# Edits to a minibinder against a DUF3990 protein

The target is a bacterial DUF3990 domain-containing protein.

Target sequence: MGKSWENLFAKEPLHLYHGSNVVVENPRIIKQDRYLDFGFGFYTTTNSAQAKSFAKKVAERRKVGQPVVNKYILSKSEELMQCSLLTFEYANESWLDFVSANRNGVYAGDKFDLIFGSVADDSVYQTLTLYETGLLNKAQTIEALKIKKLFNQLVFTSEKALACLQFEGWERI

Starting binder sequence: QEEKIEIIKELLILVHSAQYEYRLIAMSLNDEDEDDEEEEAIAREFWKLIRELIRLIRELVQQ

Predicted starting complex, target first:
């Protein structure tokens, strides 16, 4: 299933960002049902511009705090290498099945500590909706996703994995 | 037929709007130190709405 720790750490250490309306120095996994693309977890991105855009939207909605980009470092370690990792190289059939099951709240497969791969943004989730409604079939959906610009996210789905994440600082936007 | 297509387009707009709100809540909900039961309830209602809207569109598509 998931593997390729070498691909994840091709540029070591890994710099990760989380956009919010608050500084998140000690992120937590609180047990609550949420039907996001990669399931419930702490979502980070390798793309700081994406984190900045999300921070502005969250701060505008909540009207509390300010747009903040939280910065983290993830370094290779014995503890991290003992975590289970699921990776998706691109939005292929396995990715689509996984994301669809999570969005519908019916995922019942293996659990992982970390998930790396593309997640839906504004442009991608419109295509996923067309698939879910039957306006596109699976093959058509995968083909449509090939031309979309996707951003990779690393999702921490356990406290074990979060313990490996080091807070680097924050930037007000 | 034109009416049905227009209804589907309007429902898709509602799905996109609801999905946008859901993601903003769901991805940031636990960033603060304490549980926010009100925000959790709002997120759950958006998720239910999204699923219902998708079901309605699927039914129209299959007609």

Every structure here, and every gain, loss or tie, is computed rather than measured.

## Leu12 to Phe, Glu21 to Gln and Leu29 to Gln

The starting binder is the reference until a mutant outranks it, and only then are edits carried forward. On its first helix, Leu12 touches target Leu130, Glu21 forms a salt bridge with target Arg61, and Leu29 lies against target Arg34.

The mutant scores below the reference. Phe12 reaches more of the surface, and Gln29 sits by target Val24, Arg28 and Phe42, but Gln21 keeps only a hydrogen bond to Arg61, and binder Asp31 loses target His18. These polar losses may outweigh the added packing.

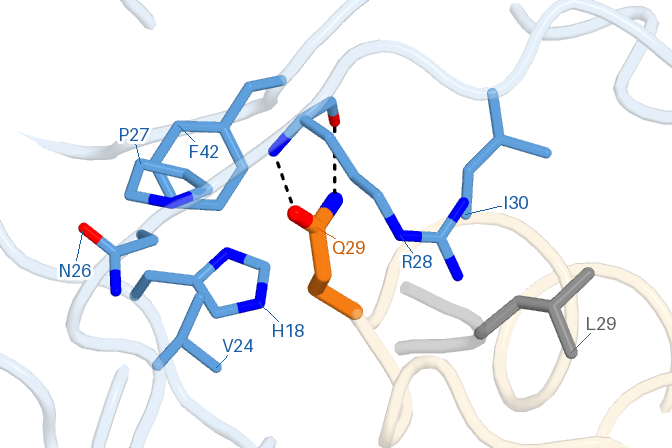
Leu29 to Gln near target His18, Arg28 and Phe42, with the old binder laid onto the new pose (old side chain gray, new orange, target residues blue). The close-ups each come from a single predicted structure, whose polar contacts are dashed; a bond that most other predictions lack is treated as absent in the text.

## Gln19 to Phe, Tyr22 to Phe and Glu40 to Gly

On the first helix, Gln19 touches target Tyr125 and Tyr22 hydrogen-bonds to the backbone of target Tyr35. On the second, Glu40 hydrogen-bonds to target Gln32.

This mutant is predicted to bind more weakly. Phe19 meets target Arg103 and Tyr125, while Phe22 preserves the ring's packing but lacks the hydroxyl for its hydrogen bond. Gly40 largely gives up Gln32 and may loosen its helix, so several causes are plausible.

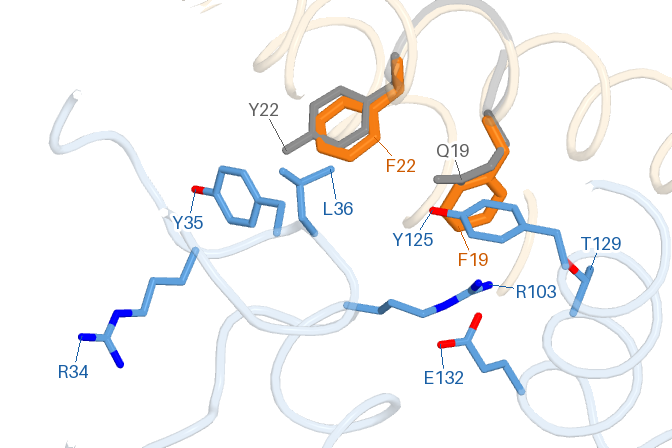
Tyr22 to Phe and Gln19 to Phe, with target Tyr35, Leu36, Arg103 and Tyr125.

## Ile8 to Tyr

Ile8, early in the first helix, only grazes target Leu135. With tyrosine there, the mutant ranks about level with the reference. The ring finds no lasting contact, suggesting that this position contributes little to the interface.

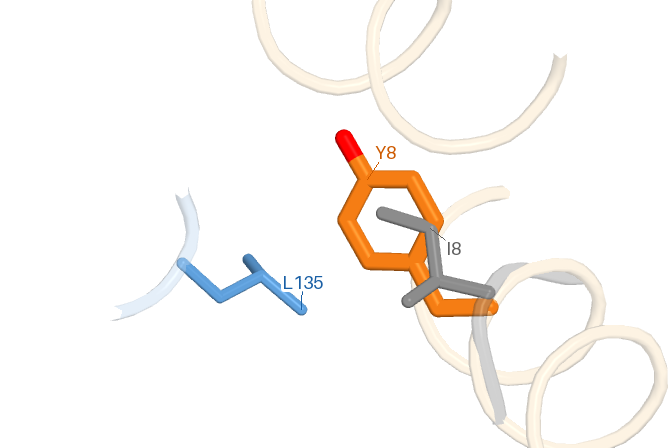
Ile8 to Tyr, with target Leu135.

## His16 to Leu, Tyr22 to Ile and Asp35 to Glu

His16, on the first helix, rests against target Gln126, and Tyr22 against target Tyr35 and Leu36. Asp35, in the binder's loop, has no regular partner.

The mutant ranks far lower. Leu16 adds target Thr129 and Glu35 stays free, but Ile22 loses both the packing and the hydrogen bond of tyrosine. Removing the ring is a likely cause, although that edit is not tested alone.

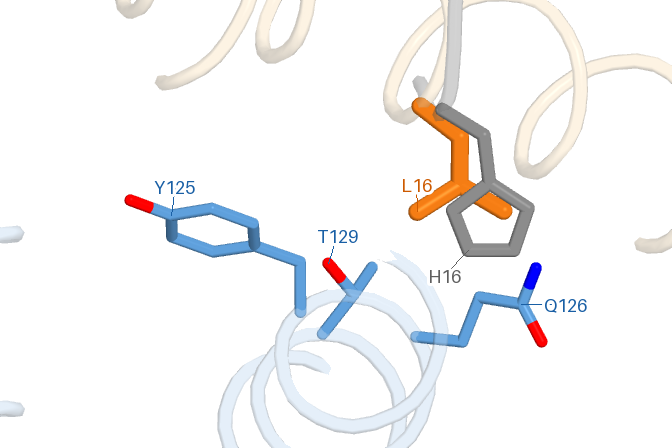
His16 to Leu, with target Tyr125, Gln126 and Thr129.

## Asn30 to Ile, Asp31 to Tyr and Arg51 to Ser

At the first helix's end, Asn30 touches target Ile30, and Asp31 hydrogen-bonds to target His18 and Ser20. On the second helix, Arg51 engages target Asn104 and Glu132.

The result is a poorer predicted binder. Tyr31 lies against target Ile30 and Arg34, the new isoleucine makes only glancing contact, and Ser51 has no steady partner. The lost polar bonds on either helix could be responsible.

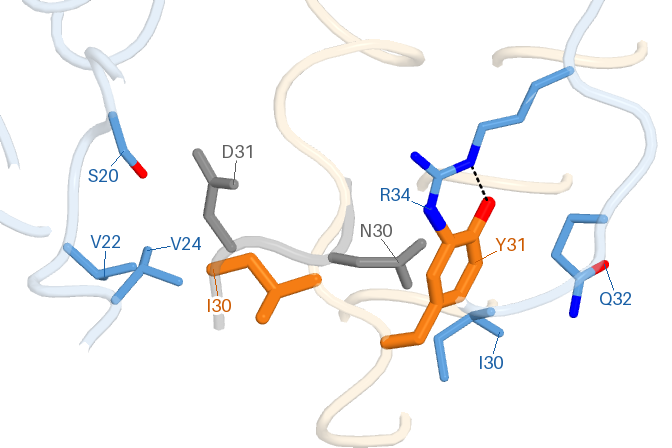
Asp31 to Tyr and Asn30 to Ile near target Ser20, Ile30 and Arg34, with the old binder laid onto the new pose.

## Gln19 to Glu

Binder Gln19 lies against target Tyr125, and glutamate gives it a negative charge at nearly the same size. The mutant is predicted to bind more tightly and becomes the reference. Glu19 trades the tyrosine contact for a salt bridge with target Arg103. Charge pairing probably explains the gain, since the earlier Phe19 reaches the same arginine but offers no opposite charge.

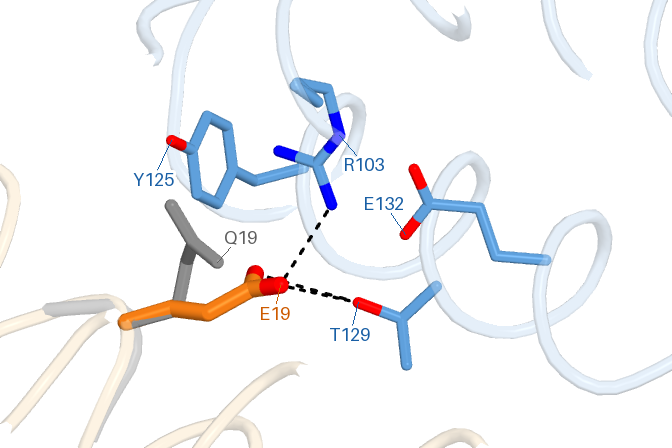
Gln19 to Glu, with target Arg103, Tyr125, Thr129 and Glu132.

## Asn30 to Asp, Glu39 to Asp and Arg51 to Gln

In the new reference, Asn30 contacts target Ile30 and Gln32. On the second helix, Glu39 pairs with target Arg61, and Arg51 with target Glu132.

The mutant scores about the same. Asp30 forms a salt bridge with target Arg34, and Asp39 pairs with target Arg61 and Arg62, whereas Gln51 loses Glu132. The gains and losses may cancel.

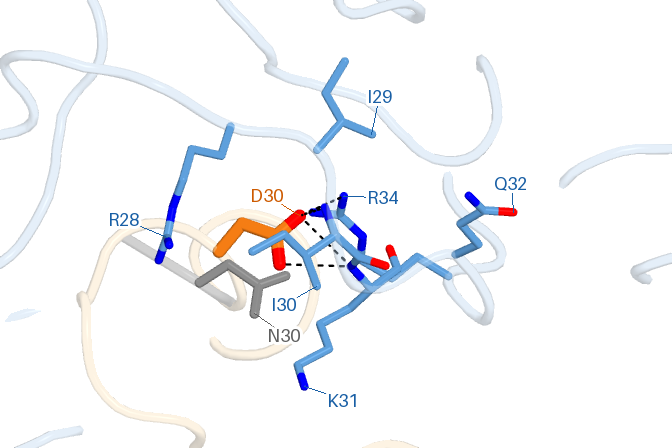
Asn30 to Asp, with target Ile30, Lys31, Gln32 and Arg34.

## Ile54 to Lys

Ile54, on the second helix, sits against target Glu132 and Thr133. Lysine leaves the ranking essentially unchanged, and the reference stays. Lys54 forms a salt bridge with Glu132 but also approaches target Arg103, whose repulsion may offset the attraction.

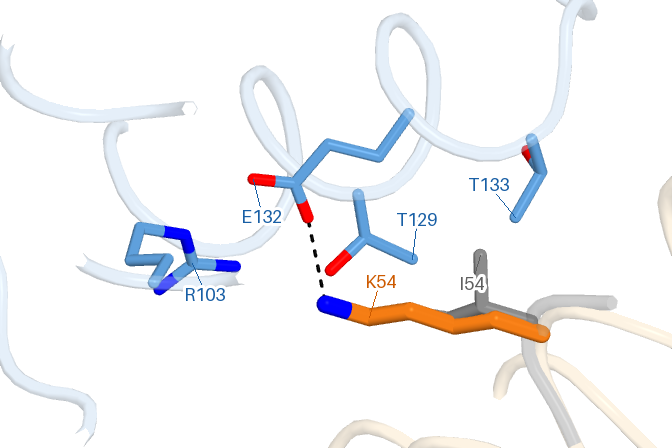
Ile54 to Lys, with target Arg103, Glu132 and Thr133.

## Leu12 to Asn, Glu39 to Val and Glu40 to Lys

Binder Leu12 touches target Leu130, Glu39 pairs with target Arg61, and Glu40 lies against target Gln32.

This mutant ranks lower. Asn12 gains a hydrogen bond to target Thr133, but neither Val39 nor Lys40 holds a contact. Replacing acids and adding positive charge probably suits this arginine-rich surface poorly.

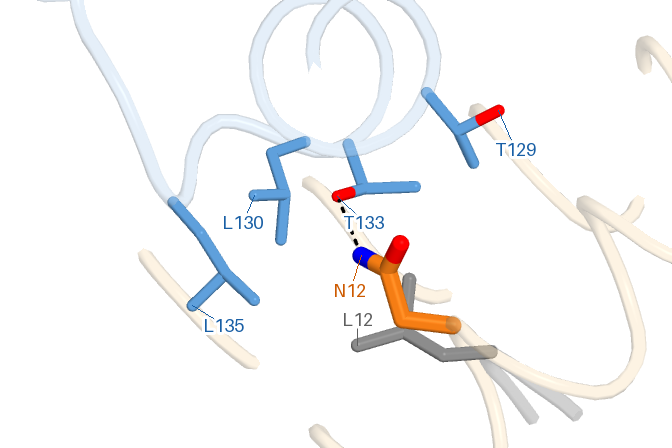
Leu12 to Asn, with target Leu130, Thr133 and Leu135.

## Leu12 to Lys, Glu34 to Leu and Arg58 to Tyr

Leu12 meets target Leu130, while Glu34 in the binder's loop has no stable contact. Arg58, late in the second helix, touches target Thr133 and hydrogen-bonds to the backbone of target Glu132.

The mutant scores far below the reference. It cannot be placed reliably on the target, so contacts cannot explain the result. A charge beside hydrophobic Leu130 and the removal of Arg58 are both possible causes.

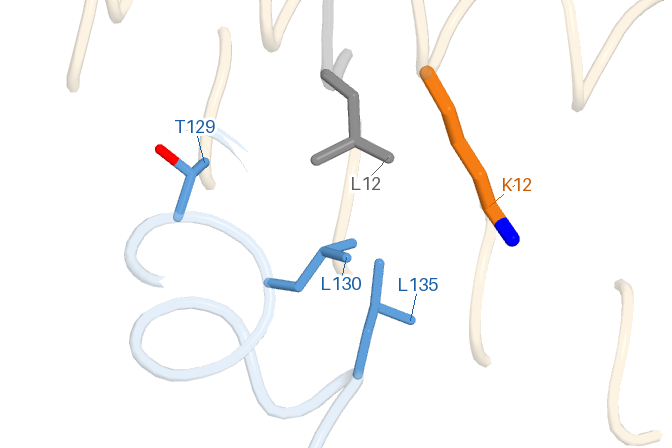
Leu12 to Lys, with target Thr129, Leu130 and Leu135.

## Arg23 to Ser

Arg23, on the first helix, forms a salt bridge with target Asp37 and lies along target Tyr125, to which it also hydrogen-bonds. Serine makes a poorer predicted binder. It merely brushes target Phe54, which suggests that the site needs arginine's reach, its charge or both.

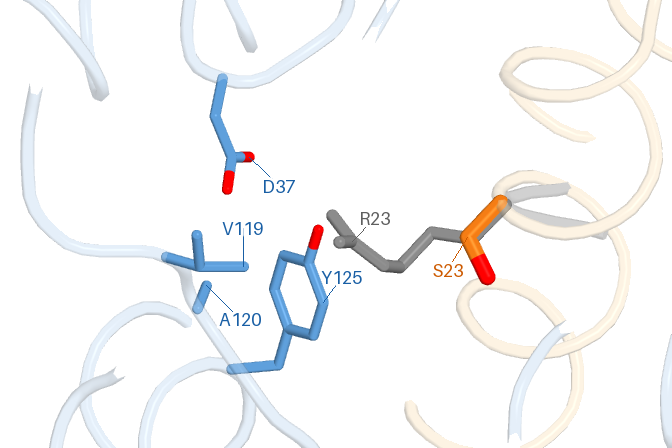
Arg23 to Ser, with target Asp37, Ala120 and Tyr125.

## Ser28 to Ala, Glu40 to Ala and Arg51 to Met

Ser28, on the first helix, touches target Val58. Glu40 meets target Gln32, and Arg51 bonds with target Asn104 and Glu132.

The mutant is predicted to bind much more weakly. Ala40 retains Gln32, but Ala28 and Met51 scarcely reach the target, and binder Trp47 loses Asn104. Losing Arg51 may contribute, yet the earlier Gln51 mutant ties with the reference, so the size of the drop is not fully explained.

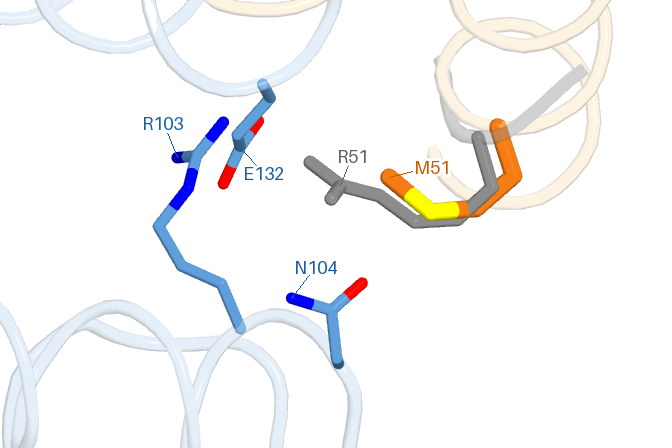
Arg51 to Met, with target Arg103, Asn104 and Glu132.

## Ala26 to Glu

Ala26, on the first helix, nestles against target Arg34 and Leu36. With glutamate there, the mutant ranks far lower. Glu26 adds a salt bridge to Arg34, but binder Tyr22 loses Leu36 and binder Trp47 loses target Asn104. The larger, charged side chain probably fits badly in this close-packed spot and shifts other contacts.

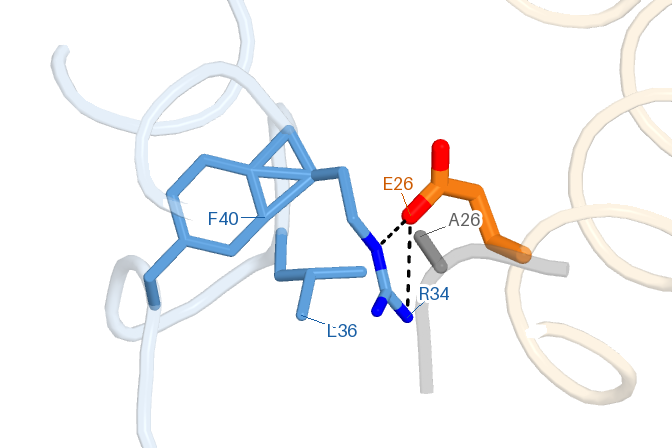
Ala26 to Glu, with target Arg34, Leu36 and Phe40.

## Ile57 to Leu

Ile57, late in the second helix, rests on target Thr133. The leucine mutant scores below the reference. Leu57 still touches Thr133, while distant binder residues Ser28, Leu29 and Asn30 lose contacts. Altered branching may change how the helices sit, but the local contacts give no clear reason.

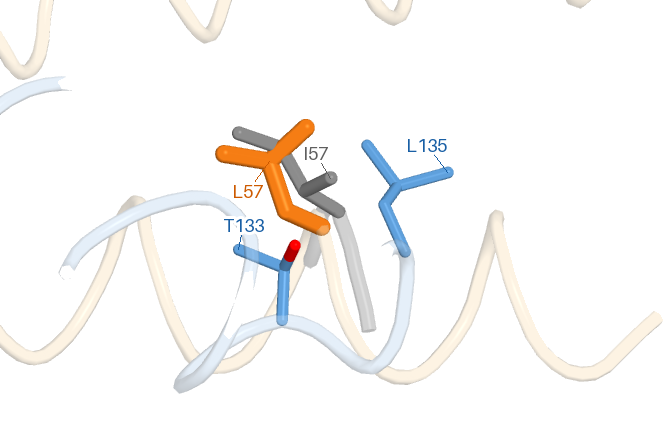
Ile57 to Leu, with target Thr133 and Leu135.

## Glu40 to Ile

Binder Glu40 lies against target Gln32. Isoleucine gives a comparable predicted binder. Ile40 keeps that contact, so a negative charge seems dispensable at this position.

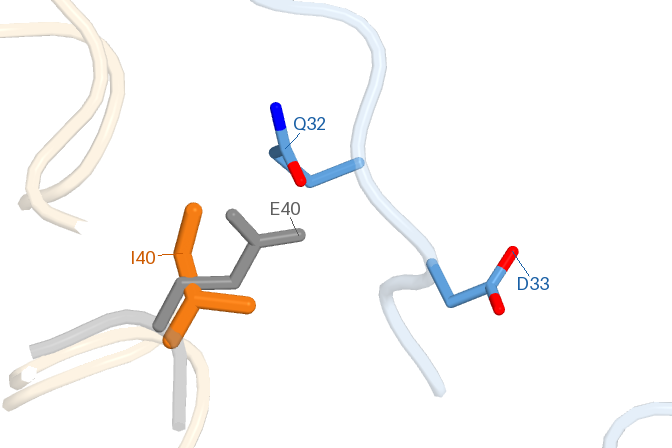
Glu40 to Ile, with target Gln32 and Asp33.

## His16 to Tyr, Asn30 to Gln and Ile54 to Lys

Binder His16 touches target Gln126 and Thr129, Asn30 contacts target Ile30 and Gln32, and Ile54 meets target Glu132 and Thr133.

The mutant ranks higher and becomes the reference, carrying all three edits forward. Tyr16 keeps histidine's partners, Gln30 retains Ile30 without the hydrogen bond to Gln32, and Lys54 pairs with Glu132. Elsewhere, binder Leu12 gains target Leu135, and binder Glu32 gains a backbone hydrogen bond with target Arg28. Because Lys54 alone has little effect, the gain probably comes from Tyr16, Gln30 or the combination.

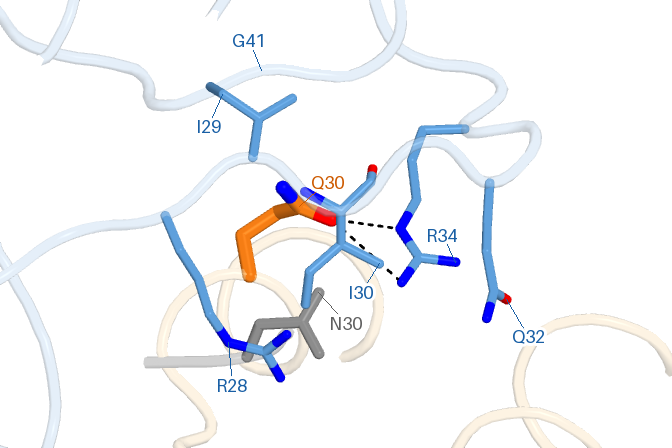
Asn30 to Gln, with target Arg28, Ile30, Gln32 and Arg34.

## Asp33 to Glu, Glu39 to Leu and Ile42 to Glu

Asp33, in the binder's loop, grazes target Arg28. On the second helix, Glu39 pairs with target Arg61 and Arg62, and Ile42 just reaches Arg61.

The mutant scores on a par with the reference and is not kept. Glu33 makes a backbone hydrogen bond with Arg28, and Leu39 touches Arg62 but forfeits the salt bridges. Glu42 now pairs with Arg61, which may compensate.

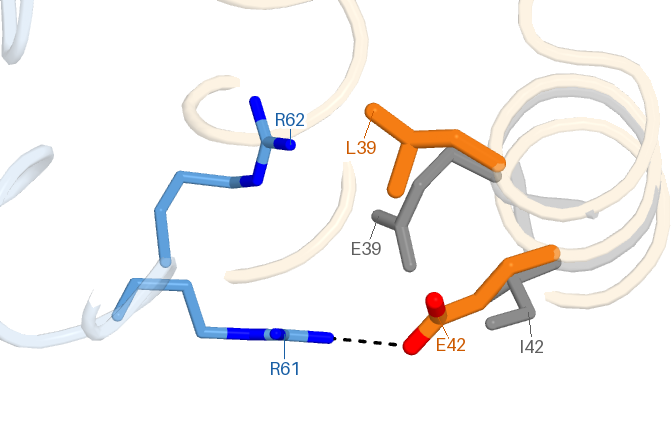
Glu39 to Leu and Ile42 to Glu, with target Arg61 and Arg62.

## The final design and what the predictions favor

The best design combines His16 to Tyr, Gln19 to Glu, Asn30 to Gln and Ile54 to Lys. It ranks higher than the starting binder, and its interface is predicted with confidence.

Final binder sequence: QEEKIEIIKELLILVYSAEYEYRLIAMSLQDEDEDDEEEEAIAREFWKLIRELKRLIRELVQQ

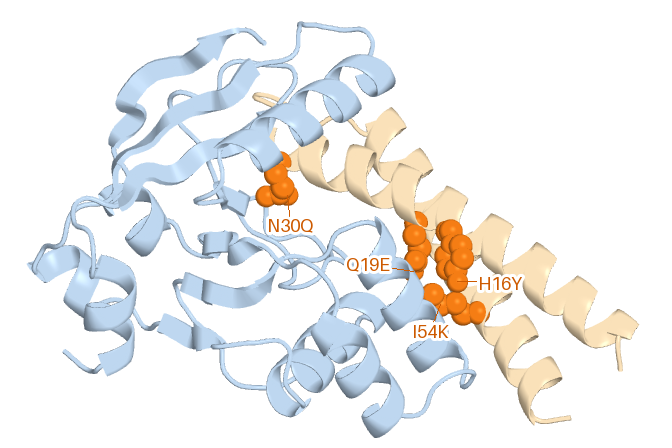
The whole final complex, with the target pale blue, the binder pale orange and side chains that differ from the start as orange spheres.

The binder's first helix carries most of the interface. From single edits, the predictions favor an acid at position 19 facing target Arg103, a long basic side chain at 23 beside target Tyr125, and a small residue at 26 against target Leu36. On the second helix, they prefer isoleucine to leucine at 57.

Combined edits give less certain support to binder Leu12, Tyr16, Tyr22, Gln30, Asp31 and Arg58, and to acids facing target Arg61 and Arg62. Binder Leu24 and Met27 cover target Phe54, and binder Trp47 meets target Tyr35, but these hydrophobic positions are untested. Positions 8 and 40 tolerate tyrosine and isoleucine, respectively.

The predictions disfavor crowding position 26 with glutamate, shortening Arg23 to serine and, more tentatively, removing the Tyr22 ring or stripping acids from beside the target's arginines. They favor a new salt bridge where the side chain fits without disturbing the surrounding packing.